# Side-chain swaps in a nanobody against a Paramecium autophagy-related protein

A cysteine on a strand, beside a helix bearing both oily and charged side chains, marked the site for this nanobody on an autophagy-related protein from Paramecium.

Target sequence: MNAQTKSSFKERHTLEERIKLYQTKQLAYPSKILIILEQFIDSSSTSQLQQQHIIKRCAADPEQLMVTFEGDISLLFKKKIPKAQHISLFFFINNVLPQKDQTMGQLQKKMQDQEDGFLYIQVKSLETLGSL

Starting nanobody: EVQVVESGGGLVQPGGSLRLSCAASGFTFSNPPSQFAWYRQAPGNQHERVAIIGISGITLYRDSVKGRFTISRDNAKNTGYLQMNSLKSEDTAVYYCATHTPERLGGPPSQRYWGQGTQVTVSS

Here is the predicted structure of the unmutated complex.
Amino acid sequence: MNAQTKSSFKERHTLEERIKLYQTKQLAYPSKILIILEQFIDSSSTSQLQQQHIIKRCAADPEQLMVTFEGDISLLFKKKIPKAQHISLFFFINNVLPQKDQTMGQLQKKMQDQEDGFLYIQVKSLETLGSL
Amino acid sequence: EVQVVESGGGLVQPGGSLRLSCAASGFTFSNPPSQFAWYRQAPGNQHERVAIIGISGITLYRDSVKGRFTISRDNAKNTGYLQMNSLKSEDTAVYYCATHTPERLGGPPSQRYWGQGTQVTVSS
């Protein structure tokens, strides 16, 4: 159990830190969509009932569809966690599921964080959705 | 180096069929091609997206080709396909394939690669 998995990206970093990180990454990748990907884990297989936040940062092509981005990310998680190959993952932005044909660029324009600029995507498993 | 090569274009009568191929080379097992997308451009017109298939098999089609075109992929060969049936003169265009390196968390960002195009001509 890792202590950073108990808090969100915004709880771990001040607004000033997040703005600086966004600006630094935007200079490095000016044509990409900058994403904070958060996975919530609430598993009955642990004796702990605390939610875990696994945080990844990525930069996506603005013309990639959200649905194919989801596929790429799902494949990466299944490679890292082999027993997760049967788990369905769902991706939320601002508490809604994006439509299949939206590009990452369209999603950034409509749904990027108004304070720091990142596009925040929450990844939830089927088990996590059942507990909501 | 990553390369994308289209093939399978040609001249066909209305109502006919063609199958386009998109061979993606330079990808590794750990970094396979992400989505395959087919675009087309007729003379004097803008590019338009025809169909997309993701690595998981999810597909999206332009409304004007639904039911006539089928996109598919062979992940063992890193190749995408566009089966075009019931072709119409309005389908005449240069067809381009595009793919991406997949998103890699904590690594370099995804990159998009295009082919040179293959001509499809539907003549009455």

Every structure and outcome here was a prediction, with no binding experiment behind it. Residues are numbered sequentially along each chain, not by an antibody scheme.

In the starting model, the nanobody's CDR1 met target Q64, T68 and D72, while CDR2 lay against L65, V67 and D101. CDR3 reached across the cysteine, C58, and its surroundings. Each variant made one swap in the incumbent, the best design so far, and was compared with it.

## S34Y

S34 in CDR1 formed a hydrogen bond to target D72. With tyrosine there, predicted affinity was far lower. The variant had no reliable binding pose, perhaps because the ring could not fit where a small hydroxyl had met the helix.

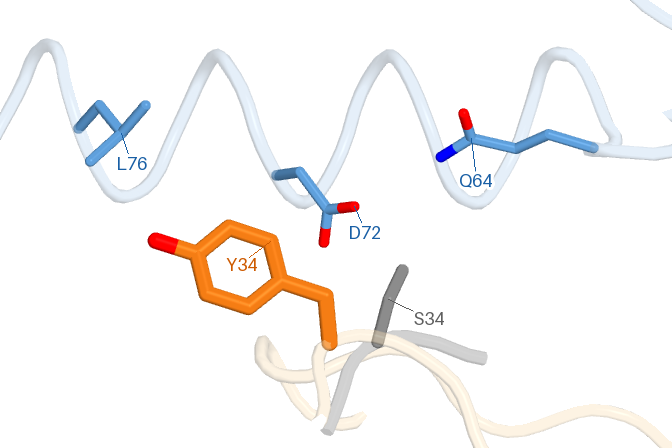
S34Y near target Q64, D72 and L76, with the old side chain in gray, the new one in orange and target residues in blue. Throughout, dashed lines are the polar contacts of just the one model drawn; the description keeps to bonds found in a majority of the models.

## I55S

I55 in CDR2, which only grazed target D72 and L75, became serine. The swap was computed to be unfavorable, and the nanobody could not be placed with confidence. Even light hydrophobic cover on this helix may have been useful.

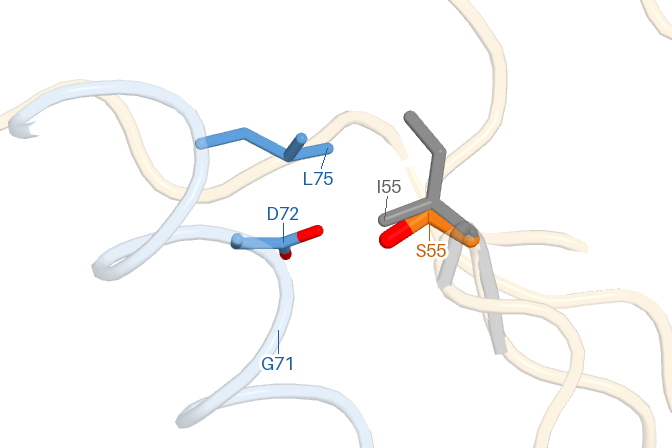
I55S beside target G71, D72 and L75.

## H100A

Alanine replaced H100, a CDR3 residue resting against target D61. The result was a large predicted loss. No dependable complex emerged, but a methyl group would plausibly lack both the reach and the polarity to engage that aspartate.

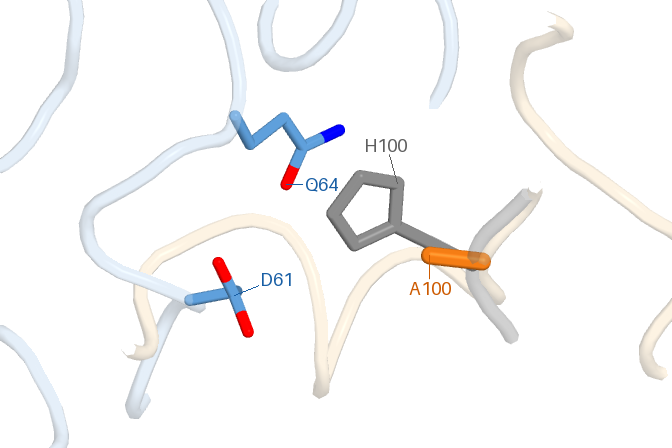
H100A laid onto the earlier design's pose, with target D61 and Q64.

## Q35D

Q35 in CDR1 touched target Q64 and T68 and hydrogen-bonded to the latter. Aspartate brought a large predicted gain, and this variant became the incumbent.

D35 still contacted T68. Elsewhere, binder S30 gained a backbone hydrogen bond to target K79, and binder H100 reached target Q64. The shorter polar side chain may have let the surrounding loops settle closer, spreading the benefit beyond the swapped position.

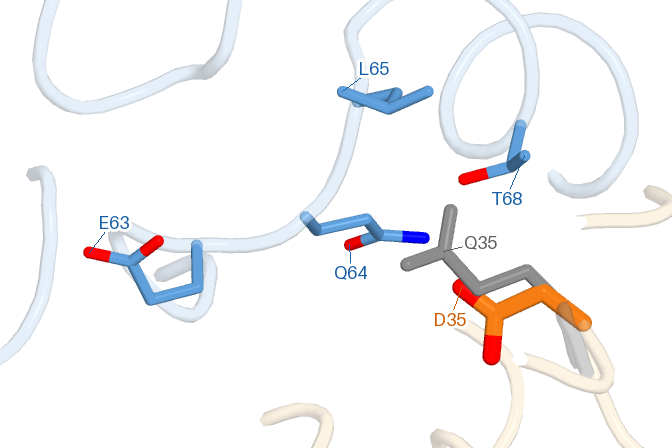
Q35D among target E63, Q64, L65 and T68.

## S110I

S110 in CDR3, whose backbone hydrogen-bonded to target K32, was changed to isoleucine. This was predicted to be strongly deleterious, and the pose became uncertain. A backbone contact can still depend on its side chain: a bulky, branched group may have kept this stretch from approaching the target.

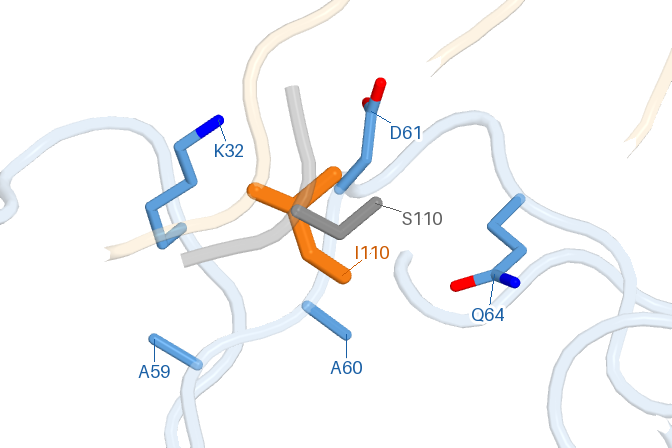
S110I with target K32, A59, A60, D61 and Q64.

## D35A

The incumbent's D35, lying against target T68, was trimmed to alanine. Predicted affinity fell sharply, and no trustworthy pose remained. Shortening alone therefore seemed not to explain aspartate's advantage over glutamine; its carboxylate probably mattered too.

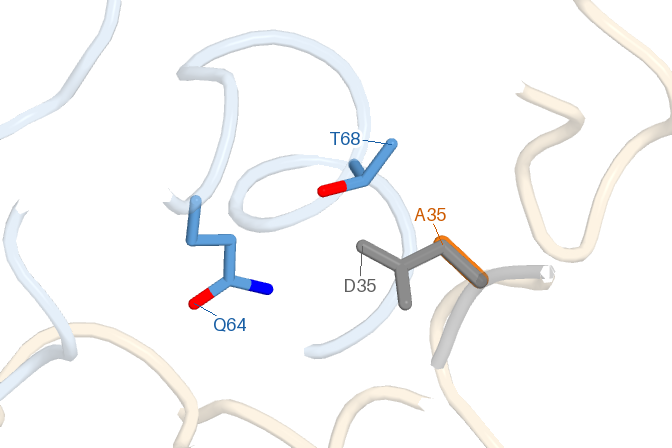
D35A superimposed on the earlier design's pose, near target Q64 and T68.

## H100S

Binder H100 now touched target D61 and Q64 and hydrogen-bonded to D61. Serine in its place was computed to be highly unfavorable, leaving the binding mode unresolved. Together with the alanine result, this suggested that a small side chain, even a polar one, could not match histidine's reach and packing surface.

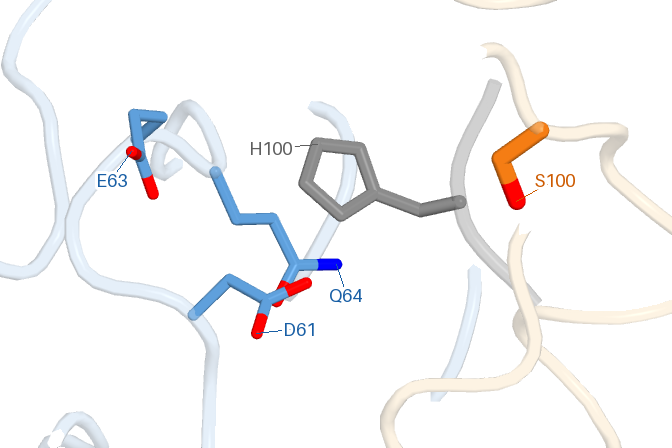
H100S facing target D61, E63 and Q64.

## R104Y

R104 in CDR3 sat near another positive charge, target K79. Exchanging it for tyrosine gave a predicted loss.

Y104 contacted target L76, and binder S110 gained a main-chain hydrogen bond with target A59. However, binder E103 lost its backbone bond to target D72 and its packing against D72 and I73. Accommodating the rigid ring may have cost more than removing the repulsion repaid.

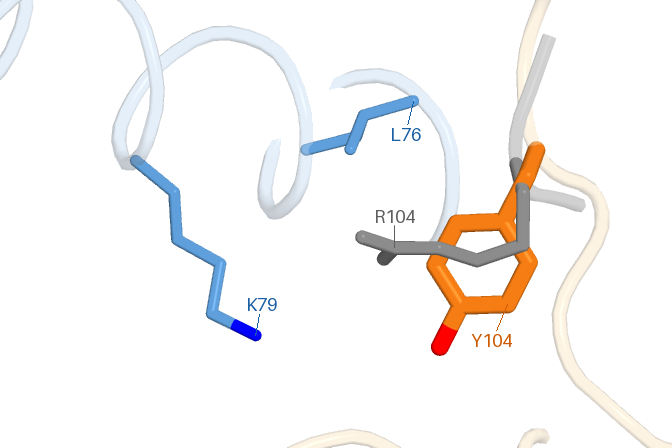
R104Y next to target L76 and K79.

## G54A

G54 in CDR2 made only glancing contact with target T68. Predicted affinity was higher with alanine, which joined Q35D in the incumbent. A54 nestled against T68, its methyl group probably filling a small gap. Alanine may also have reduced the loop's flexibility.

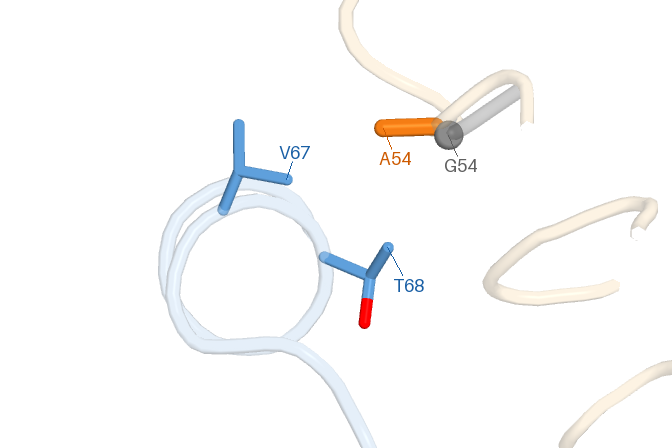
G54A alongside target V67 and T68.

## R104M

Methionine replaced binder R104, which in this incumbent just brushed target L76. The swap was predicted to be neutral, so arginine stayed. M104 made fuller contact with L76, to no evident benefit. A flexible chain seemed easier to accommodate here than tyrosine's ring.

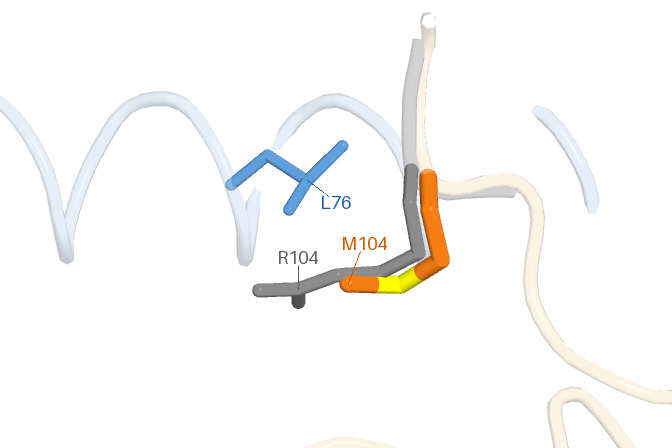
R104M with target L76.

## P102Y

P102 in CDR3, scarcely in contact with target D72, became tyrosine. A large predicted loss followed.

Y102 lay against D72, but binder H100 lost its hydrogen bond and packing with target D61, and binder E103 lost its backbone bond to D72. Proline may have held the loop in a shape that served both neighbors, or tyrosine's bulk may have pushed them away.

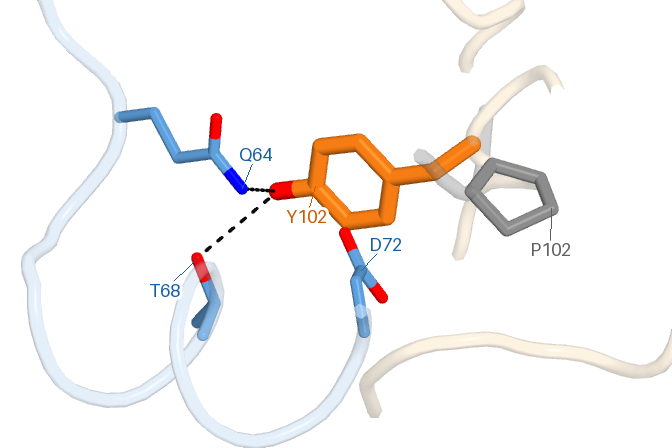
P102Y near target Q64, T68 and D72.

## L60V

L60 in CDR2 leaned on target D101. Shortening it to valine left predicted affinity about the same, and leucine was retained. V60 touched both L65 and D101 of the target, suggesting that either aliphatic side chain could serve.

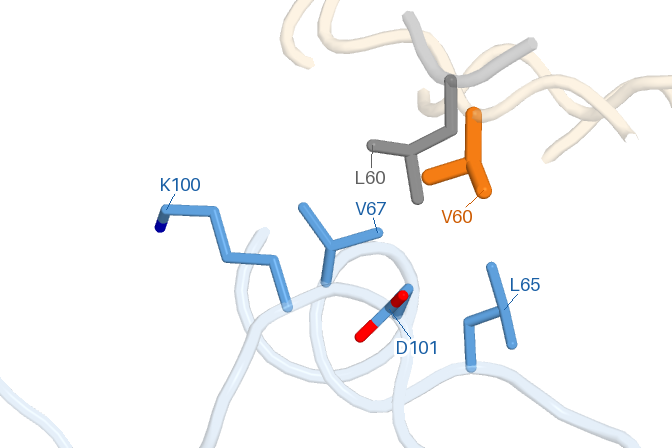
L60V among target L65, V67, K100 and D101.

## S30Y

Binder S30 used its backbone to hydrogen-bond to target K79. Tyrosine was computed to be neutral and was not carried forward. Y30 kept the same bond, so the side chain apparently had room to grow but little to contribute.

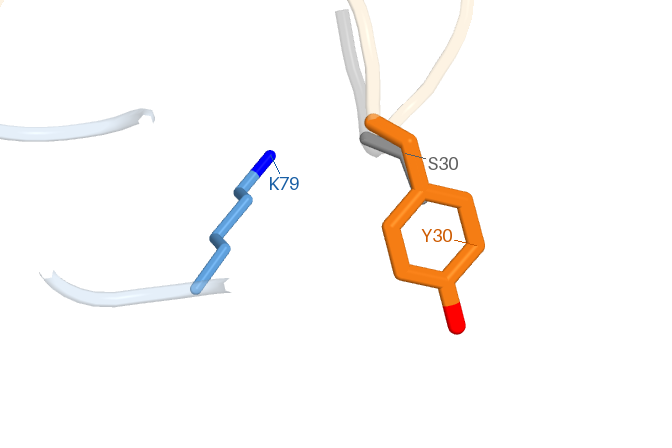
S30Y beside target K79.

## P109S

P109 in CDR3, seated against target Y29 and A59, was swapped for serine. There was no clear predicted gain or loss, and the incumbent stood.

S109 kept only the A59 contact, while binder S110 gained a hydrogen bond to the backbone of target D61. Binder S30 and E103 lost their backbone bonds to target K79 and D72, respectively, and E103 left target I73. These changes may have offset one another, though the contacts alone did not explain the tie.

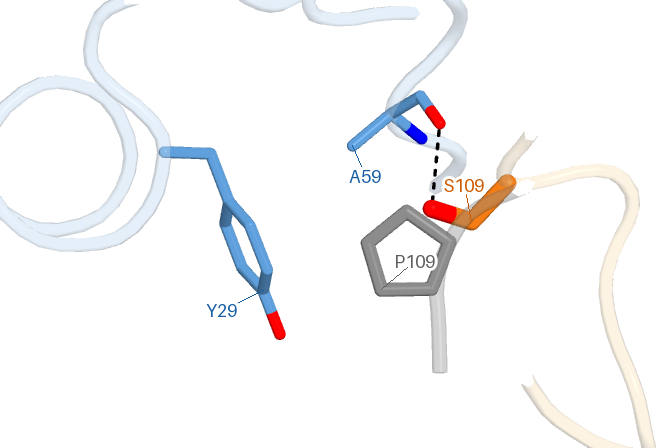
P109S with target Y29 and A59.

## R112E

R112 in CDR3 lay against target E63, and glutamate reversed its charge. Predicted affinity was much lower, with no convincing pose. The likely cause was repulsion from an acidic target loop carrying both D61 and E63.

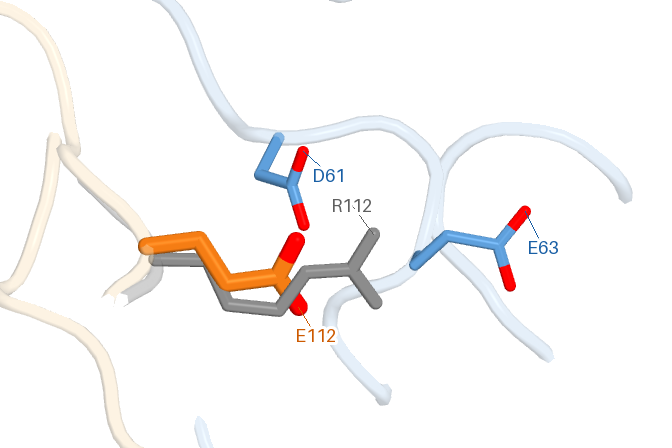
R112E laid onto the earlier design's pose, beside target D61 and E63.

## E103V

E103 in CDR3 contacted target C58, F69, D72 and I73, and its backbone hydrogen-bonded to D72. Valine was predicted to be beneficial, making this variant the incumbent.

V103 kept the backbone bond and touched target C58, A60, F69 and D72. Binder G106 and S110 gained main-chain hydrogen bonds with target R57 and A59, respectively. Binder P109 reached target K32, although binder L105 lost contact with target L37 and I73. Valine probably suited this largely nonpolar patch by avoiding a buried negative charge next to D72, letting CDR3 lie along the strand.

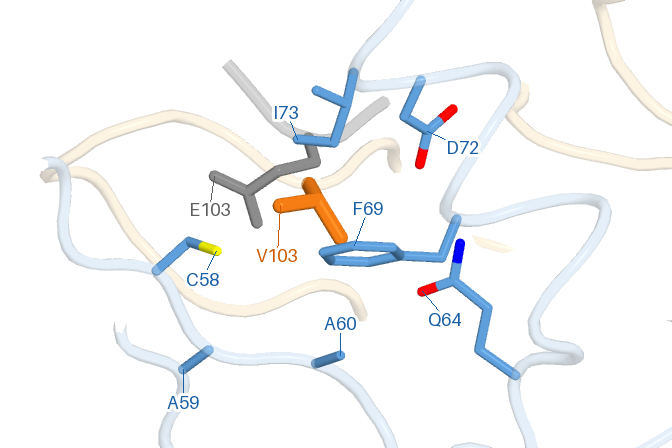
E103V amid target C58, A60, F69, D72 and I73.

## L105M

Binder L105, now touching target K56, C58 and L76, became methionine. Predicted affinity was essentially unchanged, so leucine remained. M105 kept K56 and L76 but traded C58 for target L37 and I73, apparently an even exchange of hydrophobic contact.

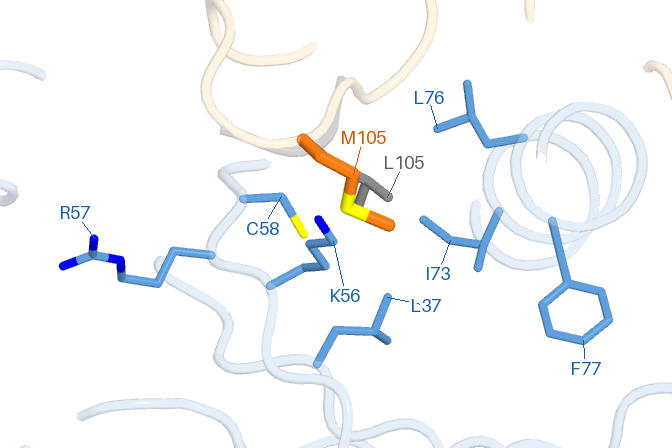
L105M surrounded by target L37, K56, C58, I73 and L76.

## V103D

Aspartate replaced binder V103, which sat against target C58, A60, F69 and D72 with a backbone bond to D72. The swap was computed to be unfavorable.

D103 retained only the C58 contact. Binder L105 regained target L37, but hydrogen bonds from binder G106 to target R57 and from binder S110 to target D61 disappeared. Because both acids ranked below valine, its advantage probably came from nonpolar character more than small size.

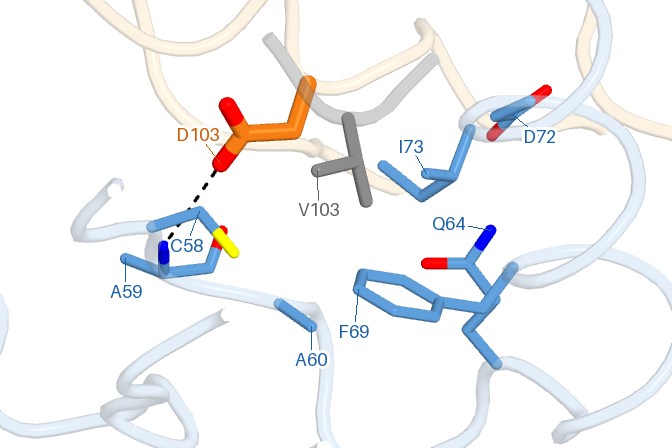
V103D amid target C58, A60, F69, D72 and I73.

## Q35D/G54A/E103V

The best design overall carried Q35D/G54A/E103V. Its predicted affinity was far higher than that of the starting nanobody, and its interface was modelled with confidence.

Final nanobody: EVQVVESGGGLVQPGGSLRLSCAASGFTFSNPPSDFAWYRQAPGNQHERVAIIAISGITLYRDSVKGRFTISRDNAKNTGYLQMNSLKSEDTAVYYCATHTPVRLGGPPSQRYWGQGTQVTVSS

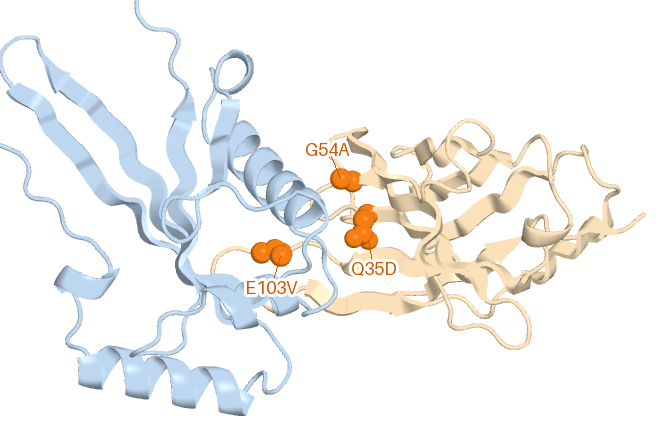
The whole final complex, with the target in pale blue, the binder in pale orange and the Q35D/G54A/E103V side chains as orange spheres.

## What this target wants from a binder

The predictions favored compact side chains matched to their surroundings. At target T68, these were binder D35, which hydrogen-bonded to it in the final model, and A54, which added a methyl contact. Between target C58 and F69, nonpolar V103 was preferred to either acid, with the nearby CDR3 backbone bonded along the target strand.

They also favored keeping binder H100 against target D61 and Q64, a positive R112 beside target E63, small serines at binder positions 34 and 110, a hydrophobic I55 and proline at 102. Binder positions 30, 60, 104, 105 and 109 each tolerated a swap without predicted gain.

The changes to avoid in the binder, according to these models, were added bulk at 34, 102 or 110, tyrosine at 104, alanine at 35, small replacements at 55 or 100, and negative charge at 103 or 112.